The target was ribosome-binding factor A from the Patescibacteria group.

Target sequence: MFKKEKSQRQKRVSELIRQIASDFINTETNKTSLITVTHVDVAPNLSQAVLFVTVFPESAEESALNFLKRKRSEIKHAVKKNTKMKRIPFFDFEIDQGEKNHQKIEEISIKSRSKK

Starting nanobody, numbered sequentially along the chain: EVQLVESGGGLVQAGGSLRLSCAASGSISIRLLQRWYRQAPGKQRELVASIRSDGTTYYVDSVKGRFTISRDNAENTLYLQMNSLKPEDTAVYYCWDRIWGDGKNKYWGQGTQVTVSS

Computed backbone of the complex, before any changes:
Amino acid sequence: MFKKEKSQRQKRVSELIRQIASDFINTETNKTSLITVTHVDVAPNLSQAVLFVTVFPESAEESALNFLKRKRSEIKHAVKKNTKMKRIPFFDFEIDQGEKNHQKIEEISIKSRSKK
Amino acid sequence: EVQLVESGGGLVQAGGSLRLSCAASGSISIRLLQRWYRQAPGKQRELVASIRSDGTTYYVDSVKGRFTISRDNAENTLYLQMNSLKPEDTAVYYCWDRIWGDGKNKYWGQGTQVTVSS
């Protein structure tokens, strides 16, 4: 007996939140750090969600988490405005430890290409 | 309310092995994320290993290949198997648990001392 498979609703809600939160963050953050939402986990009862993020540079992780927490209500509003969801989860945030090394390499590549 | 109690620490010679346990008790709902941290004297607490609810694991480079994080959901216990121990692994080891629930959802254990002698 181990992990249970996430429901189709949990998967759909997770991806929807990831997309909208990513768009919000790209619009609302300054360009001194890069915050990427890599994964969203939603509680089985859909009352809570945790957004996993990577932050470049790593030295900006604490400030990025504080920024996201201050913007929690605005992210919730963006999800409400852009979906048919009747109940919007409470959002919290974690650093994506497993993705940090892979994301750091890809972020450097993206930053090089987009700096024209 | 959840309580985490680490055990299994102690004194061991370099090259030896220890298995740490973190027993969880109280009102345990569904887990999201579990981690082991360690703190050597005079240093900041650092992540050692993590395991997500789907079983995905992560290890810091300095312990990869030597340490294994695992859990037993029936026993509500998180483990850290530590092999090929080195003096630099000497630290207080803490378990950390993040659980879905109303209110407080992040918990720390009180720590267990691991001392590796040369």
């Amino acid at each position: 007996m181990f992990k249970k498979e996430k429901s189709q609703r949990q998967k759909r809600v997770s991806e929807l939140i990831r997309q909208i939160a990513s768009d919000f963050i790209n619009t609302e953050t300054n360009k001194t750090s890069l915050i990427t939402v890599t994964h969203v986990d939603v509680a089985p009862n859909l009352s809570q969600a945790v957004l996993f993020v990577t932050v470049f540079p790593e030295s900006a992780e604490e400030s990025a988490l504080n920024f996201l927490k201050r913007k929690r209500s605005e992210i919730k509003h963006a999800v409400k405005k852009n979906t048919k969801m009747k109940r919007i989860p409470f959002f919290d945030f974690e650093i994506d430890q497993g993705e940090k090394n892979h994301q750091k390499i890809e972020e450097i590549s993206i930053k090089s290409r987009s700096k024209k | 309310e959840v309580q985490l109690v680490e055990s299994g620490g102690g004194l061991v010679q370099a090259g030896g092995s220890l298995r740490l346990s973190c027993a969880a008790s109280g009102s345990i709902s569904i887990r999201l994320l579990q981690r082991w941290y360690r703190q050597a004297p005079g240093k900041q607490r650092e992540l050692v290993a993590s395991i997500r609810s789907d079983g995905t694991t992560y290890y810091v480079d300095s312990v990869k290949g030597r340490f294994t994080i695992s859990r037993d959901n029936a026993e509500n216990t998180l483990y850290l198997q530590m092999n090929s121990l080195k003096p630099e692994d000497t630290a207080v080891y803490y378990c950390w648990d993040r659980i879905w629930g109303d209110g407080k959802n992040k918990y720390w254990g009180q720590g267990t001392q691991v001392t590796v002698s040369s």

All structures and binding outcomes here were predicted by computation, and none was measured in an assay.

The first variant carried D102P in the binder's CDR3, and predicted binding was essentially unchanged. Asp102 only grazed the target's Gln48, and proline did the same, so there was apparently little interaction to lose or gain. The starting nanobody remained the current lead.

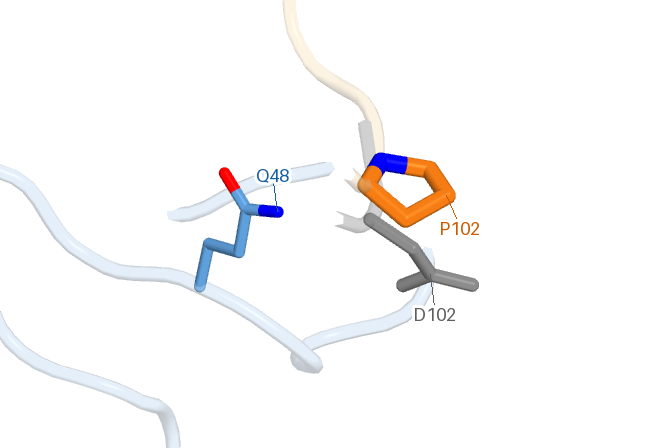
D102P beside target Gln48, with the old side chain in gray, the new one in orange and the target in blue. The close-ups each come from a single predicted structure, whose polar contacts are dashed; the description keeps to bonds found in a majority of the models.

Combining L32R, R98H, W100L and G101L caused a large predicted loss. In the current lead, Leu32 lay against target Asp41, Val50 and Phe52, while Arg98 formed salt bridges with target Asp92 and Glu94. Binder Trp100 covered target Asp41 to Pro44 and Gln48 to Val50, and the Gly101 backbone hydrogen-bonded to target Gln48. The variant could not be placed reliably, and with so many interactions altered, no single substitution could be blamed.

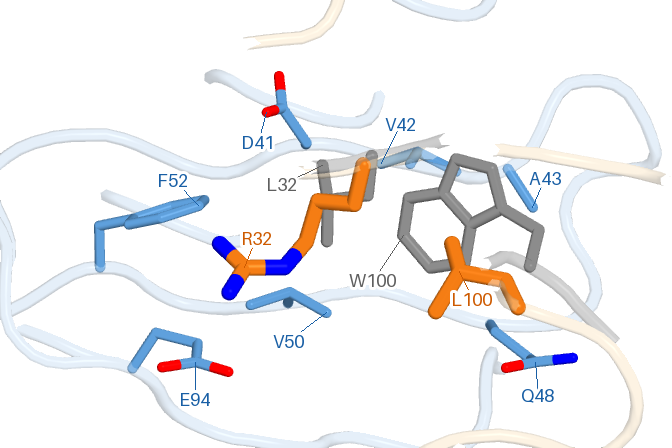
W100L and L32R laid onto the earlier pose, near target Asp41, Gln48, Val50 and Phe52.

I28T, S29F, R31Q and R98Y together gave a predicted gain. The three CDR1 positions made no lasting target contact before or after. Binder Tyr98 gave up arginine's salt bridges but packed against target Val50 and Asp92 and hydrogen-bonded to Asp92. Binder Lys106 picked up a salt bridge to target Glu94, while Tyr58 lost contact with target Gly98. A ring tipped with a hydroxyl plausibly suited this partly nonpolar, partly acidic patch, although R98Y was not tested alone. All four substitutions were carried forward.

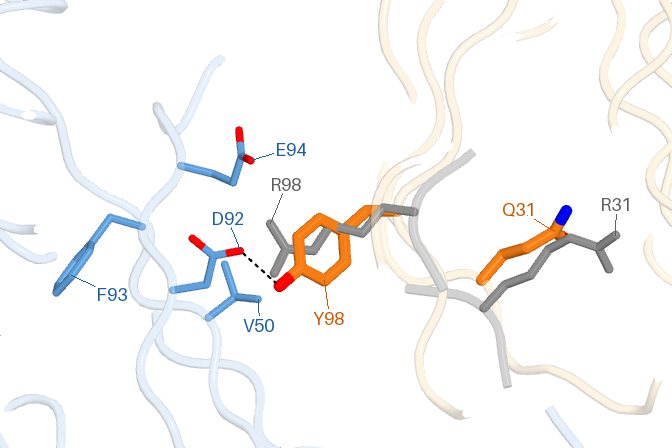
R98Y and R31Q, with target Val50, Asp92, Phe93 and Glu94.

A large predicted loss followed Y58H with Y98K. Binder Tyr58 had rested against Gln97 in a target helix, and Tyr98 had spanned target Val50 and Asp92. No dependable binding arrangement emerged. Lysine offered a charge complementary to the nearby acids, but that may not have made up for removing both tyrosines.

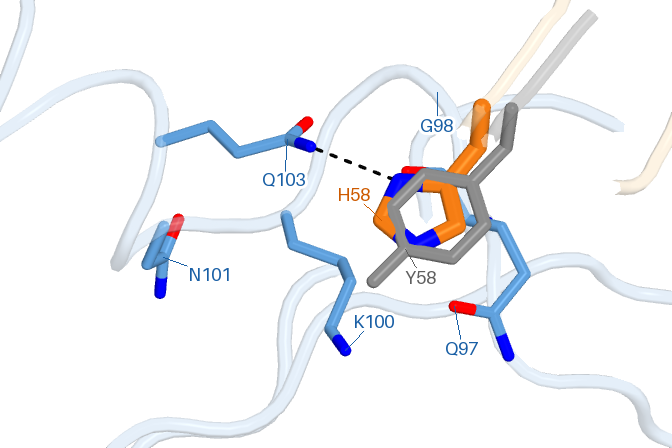
Y58H near target Gln97, Gly98 and Asn101.

The variant with R52M, T56I, Y59I and Y98W showed a large predicted loss. Binder Arg52 had packed against target Phe52 and formed a salt bridge with Asp96, which methionine could not reproduce. Tryptophan lacked the hydroxyl of binder Tyr98, the hydrogen-bond partner of target Asp92. Binder Thr56 had touched target Gly98, while Tyr59 had no regular contact. The new complex was too uncertain to separate these effects.

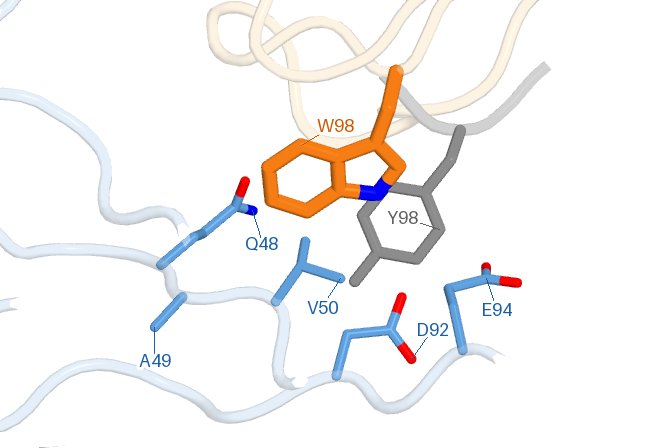
Y98W with target Gln48, Val50, Asp92 and Glu94.

On its own, W100L produced a large predicted loss. The binder's Trp100 had spread its indole over target Asp41 to Pro44 and Gln48 to Val50, and with leucine the nanobody had no well-defined position on the target. In this background, the smaller side chain probably supplied too little surface to hold CDR3 in place.

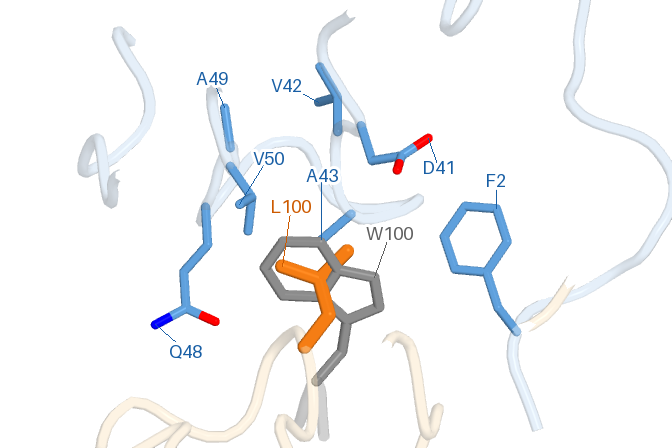
W100L among target Asp41 to Ala43 and Gln48 to Val50.

Pairing R52S with Y58I in CDR2 led to a large predicted loss. Serine had neither the reach nor the charge with which Arg52 engaged target Phe52 and Asp96, and isoleucine replaced the flat ring that lay against target Gln97. Either change could have mattered, since the modelled complex was too doubtful to show new contacts.

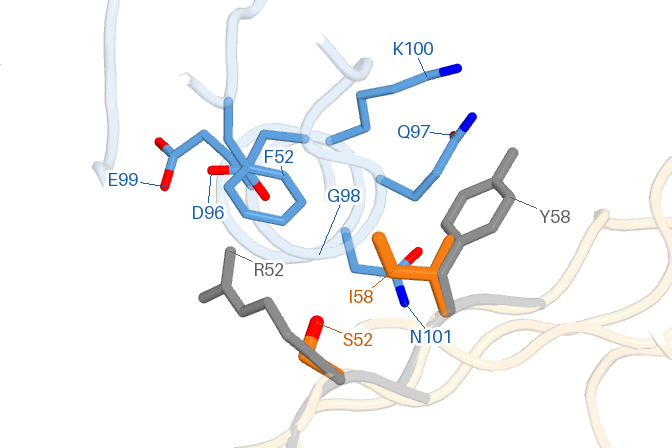
Y58I and R52S laid onto the earlier pose, near target Phe52, Asp96 and Gln97.

L32V, a single substitution in CDR1, brought a predicted gain. Valine kept leucine's contacts with target Asp41 and Phe52 but no longer reached Val50. Meanwhile, binder Tyr98 gained packing against target Glu94, and Trp100 gained a hydrogen bond to target Asp41. The shorter side chain may have let CDR3 settle more favorably on the target's strands. This variant became the current lead.

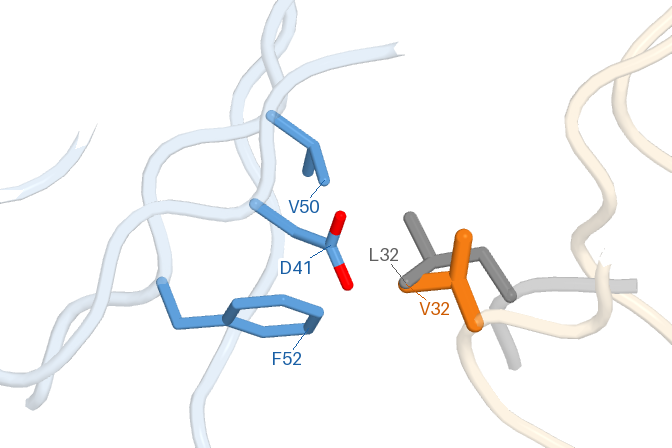
L32V facing target Asp41, Val50 and Phe52.

With Y98W and N105F, the result was a large predicted loss. Binder Trp98 packed against target Val50, Asp92 and Glu94 but lacked tyrosine's hydrogen bond to Asp92. Phe105 likewise lay against target Gln48, where asparagine had made a hydrogen bond, and binder Lys106 lost its salt bridge to target Glu94. Extra aromatic surface seemed a poor exchange for these polar interactions.

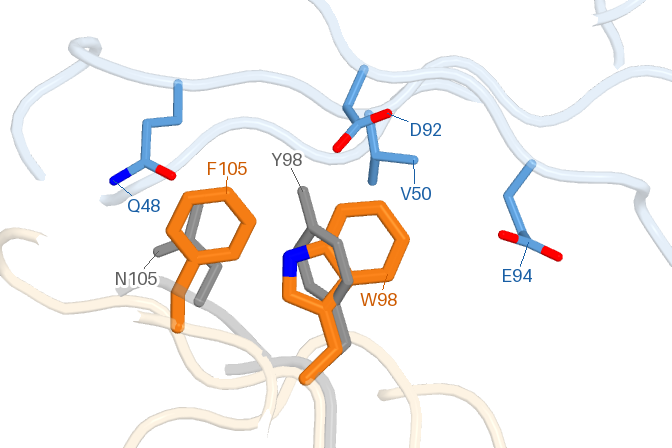
Y98W and N105F with target Gln48, Val50, Asp92 and Glu94.

F29P, S50M, R52W and N105R jointly caused a large predicted loss. Binder Phe29 and Ser50 had only brushed target Met1 and Gln97, respectively. Arg52 had packed against target His39 and paired with Asp96, and Asn105 had hydrogen-bonded to target Gln48. Disrupting those polar contacts was a plausible cause, though no trustworthy model of the variant was available to support it.

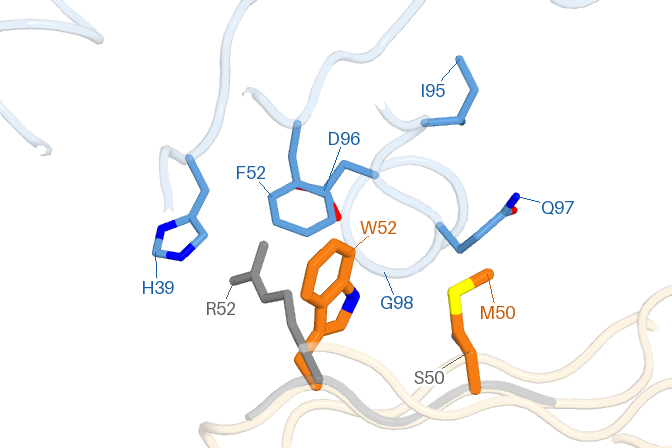
R52W and S50M laid onto the earlier pose, near target His39, Phe52, Asp96 and Gln97.

K106Q alone gave a predicted loss. The binder's Lys106 had formed salt bridges with target Asp92 and Glu94, whereas neutral glutamine scarcely met either. Binder Tyr98 also lost its packing against Glu94, and a new contact between binder Thr56 and target Gly98 did not compensate. This suggested that the acidic pair favored a positive charge opposite it.

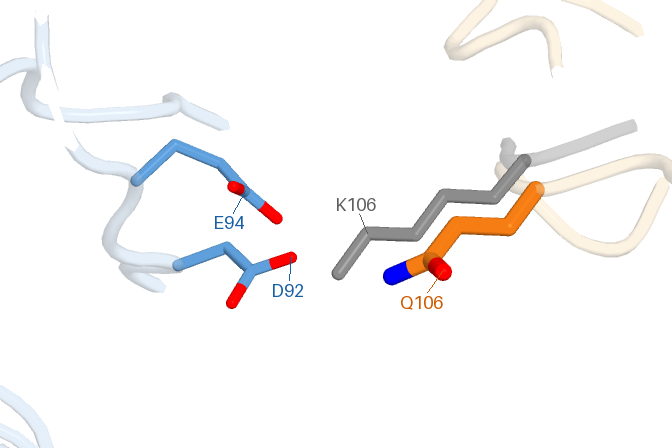
K106Q opposite target Asp92 and Glu94.

A large predicted loss came from V32W. Valine had fitted against target Asp41 and Phe52, but the tryptophan variant could not be positioned with confidence. The indole was probably too bulky for this site, consistent with the earlier predicted gain from shortening leucine.

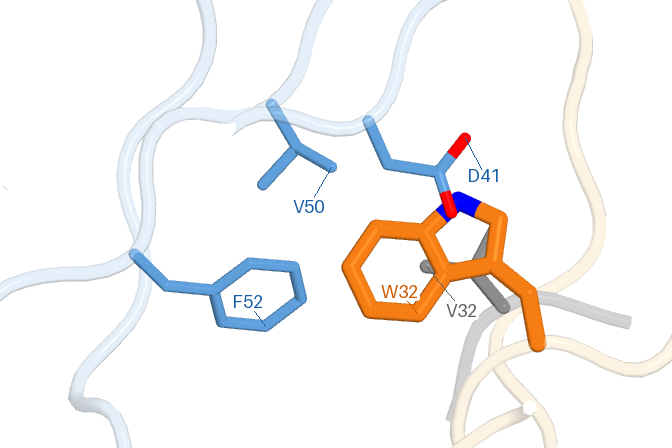
V32W laid onto the earlier pose, beside target Asp41, Val50 and Phe52.

V32Y combined with Y58R also resulted in a large predicted loss. One substitution put a ring where valine had met target Asp41 and Phe52, and the other removed the ring lying against target Gln97 and Asn101. The binding geometry was left unresolved. Crowding at the first site and poorer packing at the second were both possible.

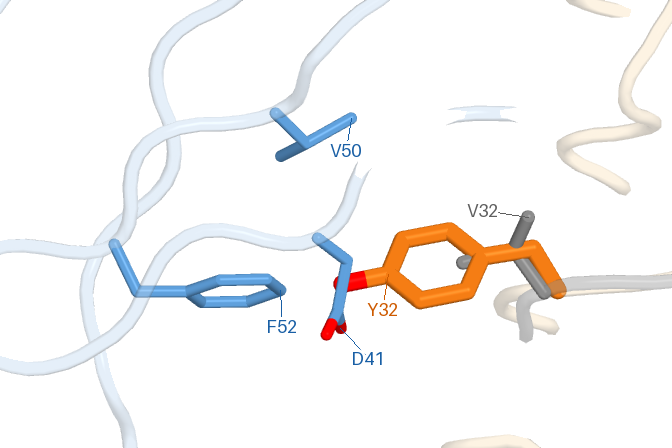
V32Y with target Asp41, Val50 and Phe52.

For R35Q, Y98W and W100V together, the predicted loss was large. The substitutions removed the charge that paired binder Arg35 with target Glu94, the tyrosine that hydrogen-bonded to target Asp92, and the tryptophan that bonded to target Asp41 and covered its neighbors. No convincing complex was obtained, so their separate costs remained unknown.

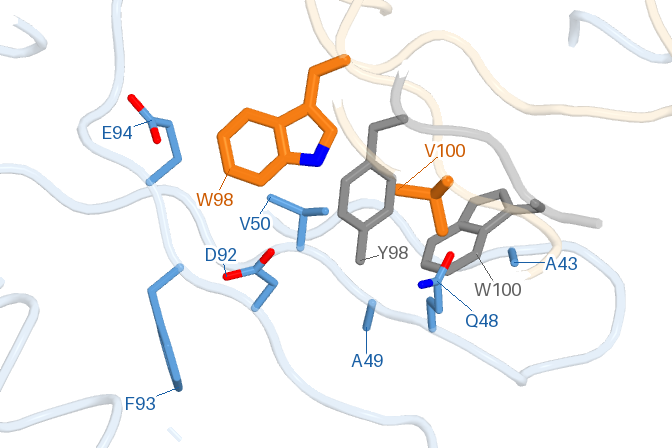
W100V and Y98W near target Ala43, Val50, Asp92 and Glu94.

Introducing F29Y, V32N, Y98R and W100Y produced a large predicted loss. Binder Phe29 had hardly touched the target, but Val32, Tyr98 and Trp100 had together covered its strands around Asp41, Val50 and Phe52. Making all three more polar may have weakened that packing, although the variant's placement was too uncertain to tell. Arginine at binder position 98 had been compatible with the starting complex, so it was unlikely to be the whole explanation.

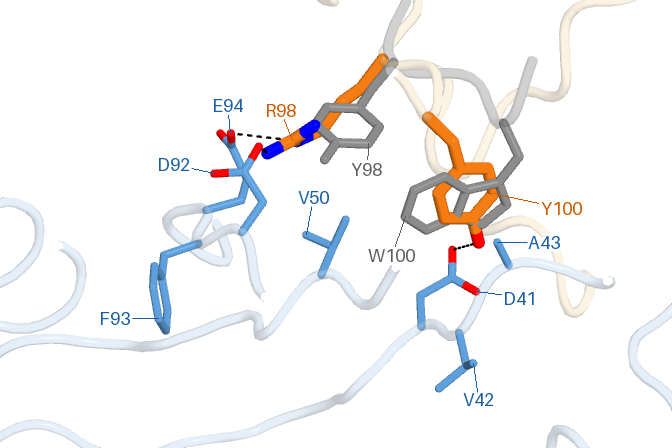
W100Y and Y98R with target Asp41, Val50, Asp92 and Glu94.

Q31R with V32F registered a predicted loss. Binder position 31 stayed out of steady contact. Phe32 reached target Val50 as well as Asp41 and Phe52, and the nanobody shifted. Its Gly101 backbone gained a hydrogen bond to target Gln48, but both contacts that had accompanied L32V disappeared: Tyr98 against target Glu94 and the Trp100 hydrogen bond to target Asp41. The larger ring seemed to fit only with some rearrangement.

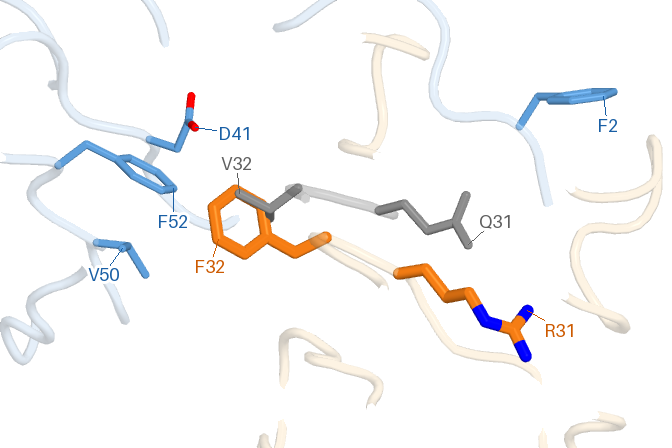
V32F and Q31R with target Phe2, Asp41, Val50 and Phe52.

T56V and D102P together yielded a predicted gain. Binder Thr56 had grazed target Gly98, while Val56, Asp102 and Pro102 made no persistent contact. Elsewhere, binder Val32 reached target Val50 and the Gly101 backbone bonded to target Gln48. Tyr98 lost its packing against target Glu94, and Trp100 its hydrogen bond to target Asp41. These exchanges did not explain the result. Proline may have restrained CDR3, but it had made no appreciable difference alone in the starting nanobody. Both substitutions entered the current lead.

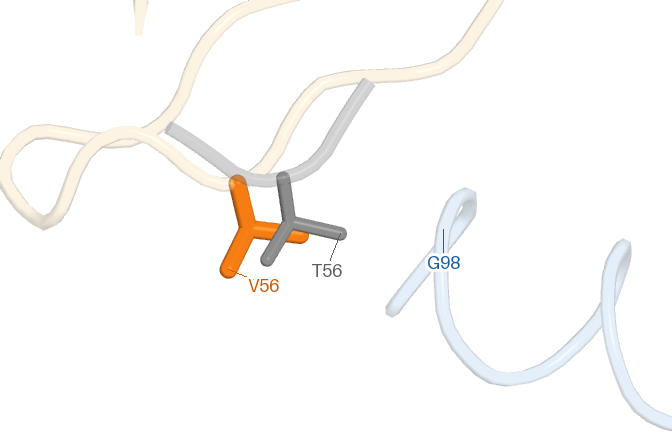
T56V beside target Gly98.

The combination of R52I, S53T and G101F gave a large predicted loss. Binder Arg52 had packed against target His39 and Phe52 and paired with Asp96, whereas isoleucine only skimmed target Phe2 and His39. Thr53 lost serine's hydrogen bond to target Asp41, and Phe101 lost glycine's backbone bond to target Gln48. Binder Tyr98 regained target Glu94, while Val32 lost target Val50. Trading specific polar interactions for glancing contacts probably accounted for the decline.

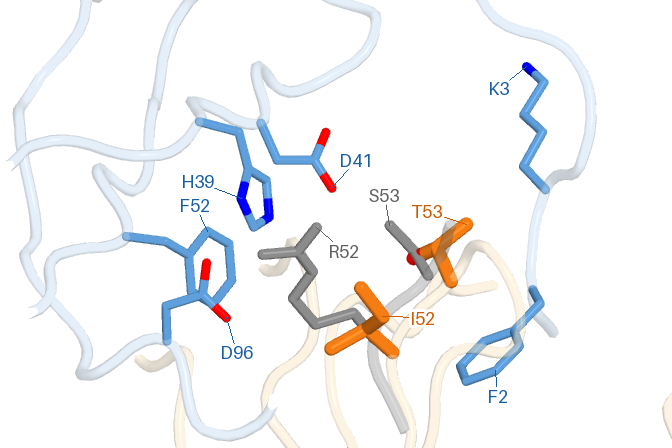
R52I and S53T near target Phe2, His39, Asp41, Phe52 and Asp96.

T57Y, W100L and K106R together produced a predicted gain and were kept. Binder Tyr57, like threonine, only brushed target Gly98. Leu100 retained tryptophan's packing partners except target Pro44. Arg106 preserved the salt bridges to target Asp92 and Glu94 and added a hydrogen bond to the backbone of Phe93. The nanobody shifted, bringing its Ile30 against target Met1 and its Gln31 against target Phe2, where the two backbones hydrogen-bonded. Binder Val32 lost target Val50, and Ser53 lost its bond to target Asp41. Because W100L alone had caused a large predicted loss, leucine's acceptance here probably depended on the accompanying or intervening substitutions.

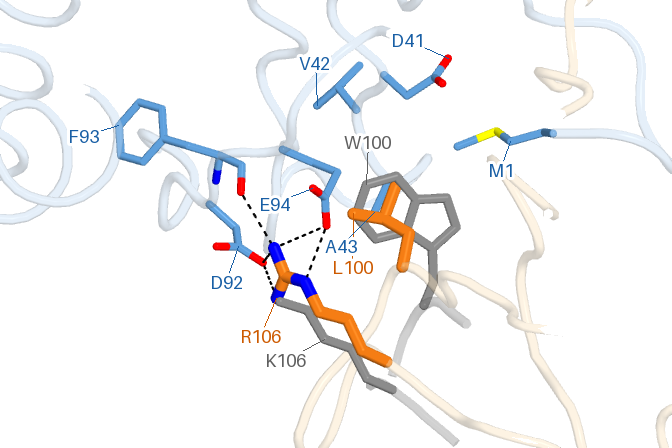
W100L and K106R with target Asp41 to Ala43 and Asp92 to Glu94.

That variant was the best overall, with a large predicted gain over the start and a confidently modelled interface. It carried I28T, S29F, R31Q, L32V, T56V, T57Y, R98Y, W100L, D102P and K106R.

Final sequence: EVQLVESGGGLVQAGGSLRLSCAASGSTFIQVLQRWYRQAPGKQRELVASIRSDGVYYYVDSVKGRFTISRDNAENTLYLQMNSLKPEDTAVYYCWDYILGPGKNRYWGQGTQVTVSS

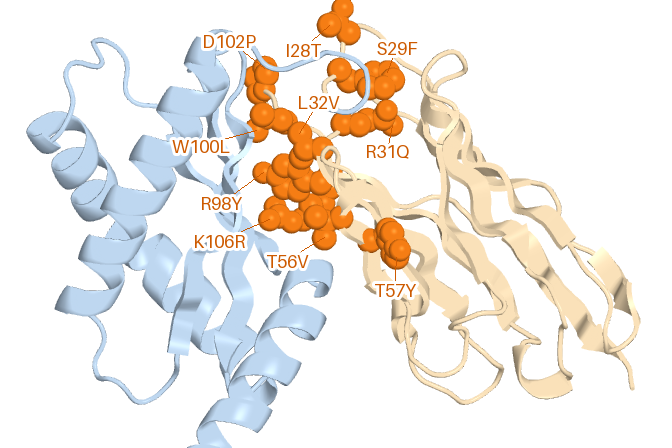
The final complex, with the target in pale blue, the binder in pale orange and side chains that differ from the start as orange spheres.

The predictions favored a binder that met this target's acidic residues with positive charges: Arg or Lys at 106 for target Asp92 and Glu94, Arg35 for Glu94, and Arg52 for Asp96. Only the charge at 106 was tested alone, but every variant that removed one of these showed a predicted loss. Tyrosine was favored at binder position 98, where it combined packing against target Val50 with a hydrogen bond to Asp92, and at 58, against target Gln97 and Asn101. The evidence for both came from combined substitutions.

Around target Asp41, Val50 and Phe52, the predictions favored a compact nonpolar residue such as valine at binder position 32 and a larger hydrophobic one at 100, either tryptophan or, in the final background only, leucine. Binder Gly101 supplied a backbone hydrogen bond to target Gln48. The final model also gathered binder Gln31, Gln34, Ile51, Ser53, Arg71 and Asn73 around target Phe2, though that site's contribution was never isolated. The changes to avoid, on these predictions, were aromatic bulk at binder position 32, neutralizing the salt bridges, trading hydrogen bonds for larger rings, and shrinking Trp100 without supporting changes elsewhere.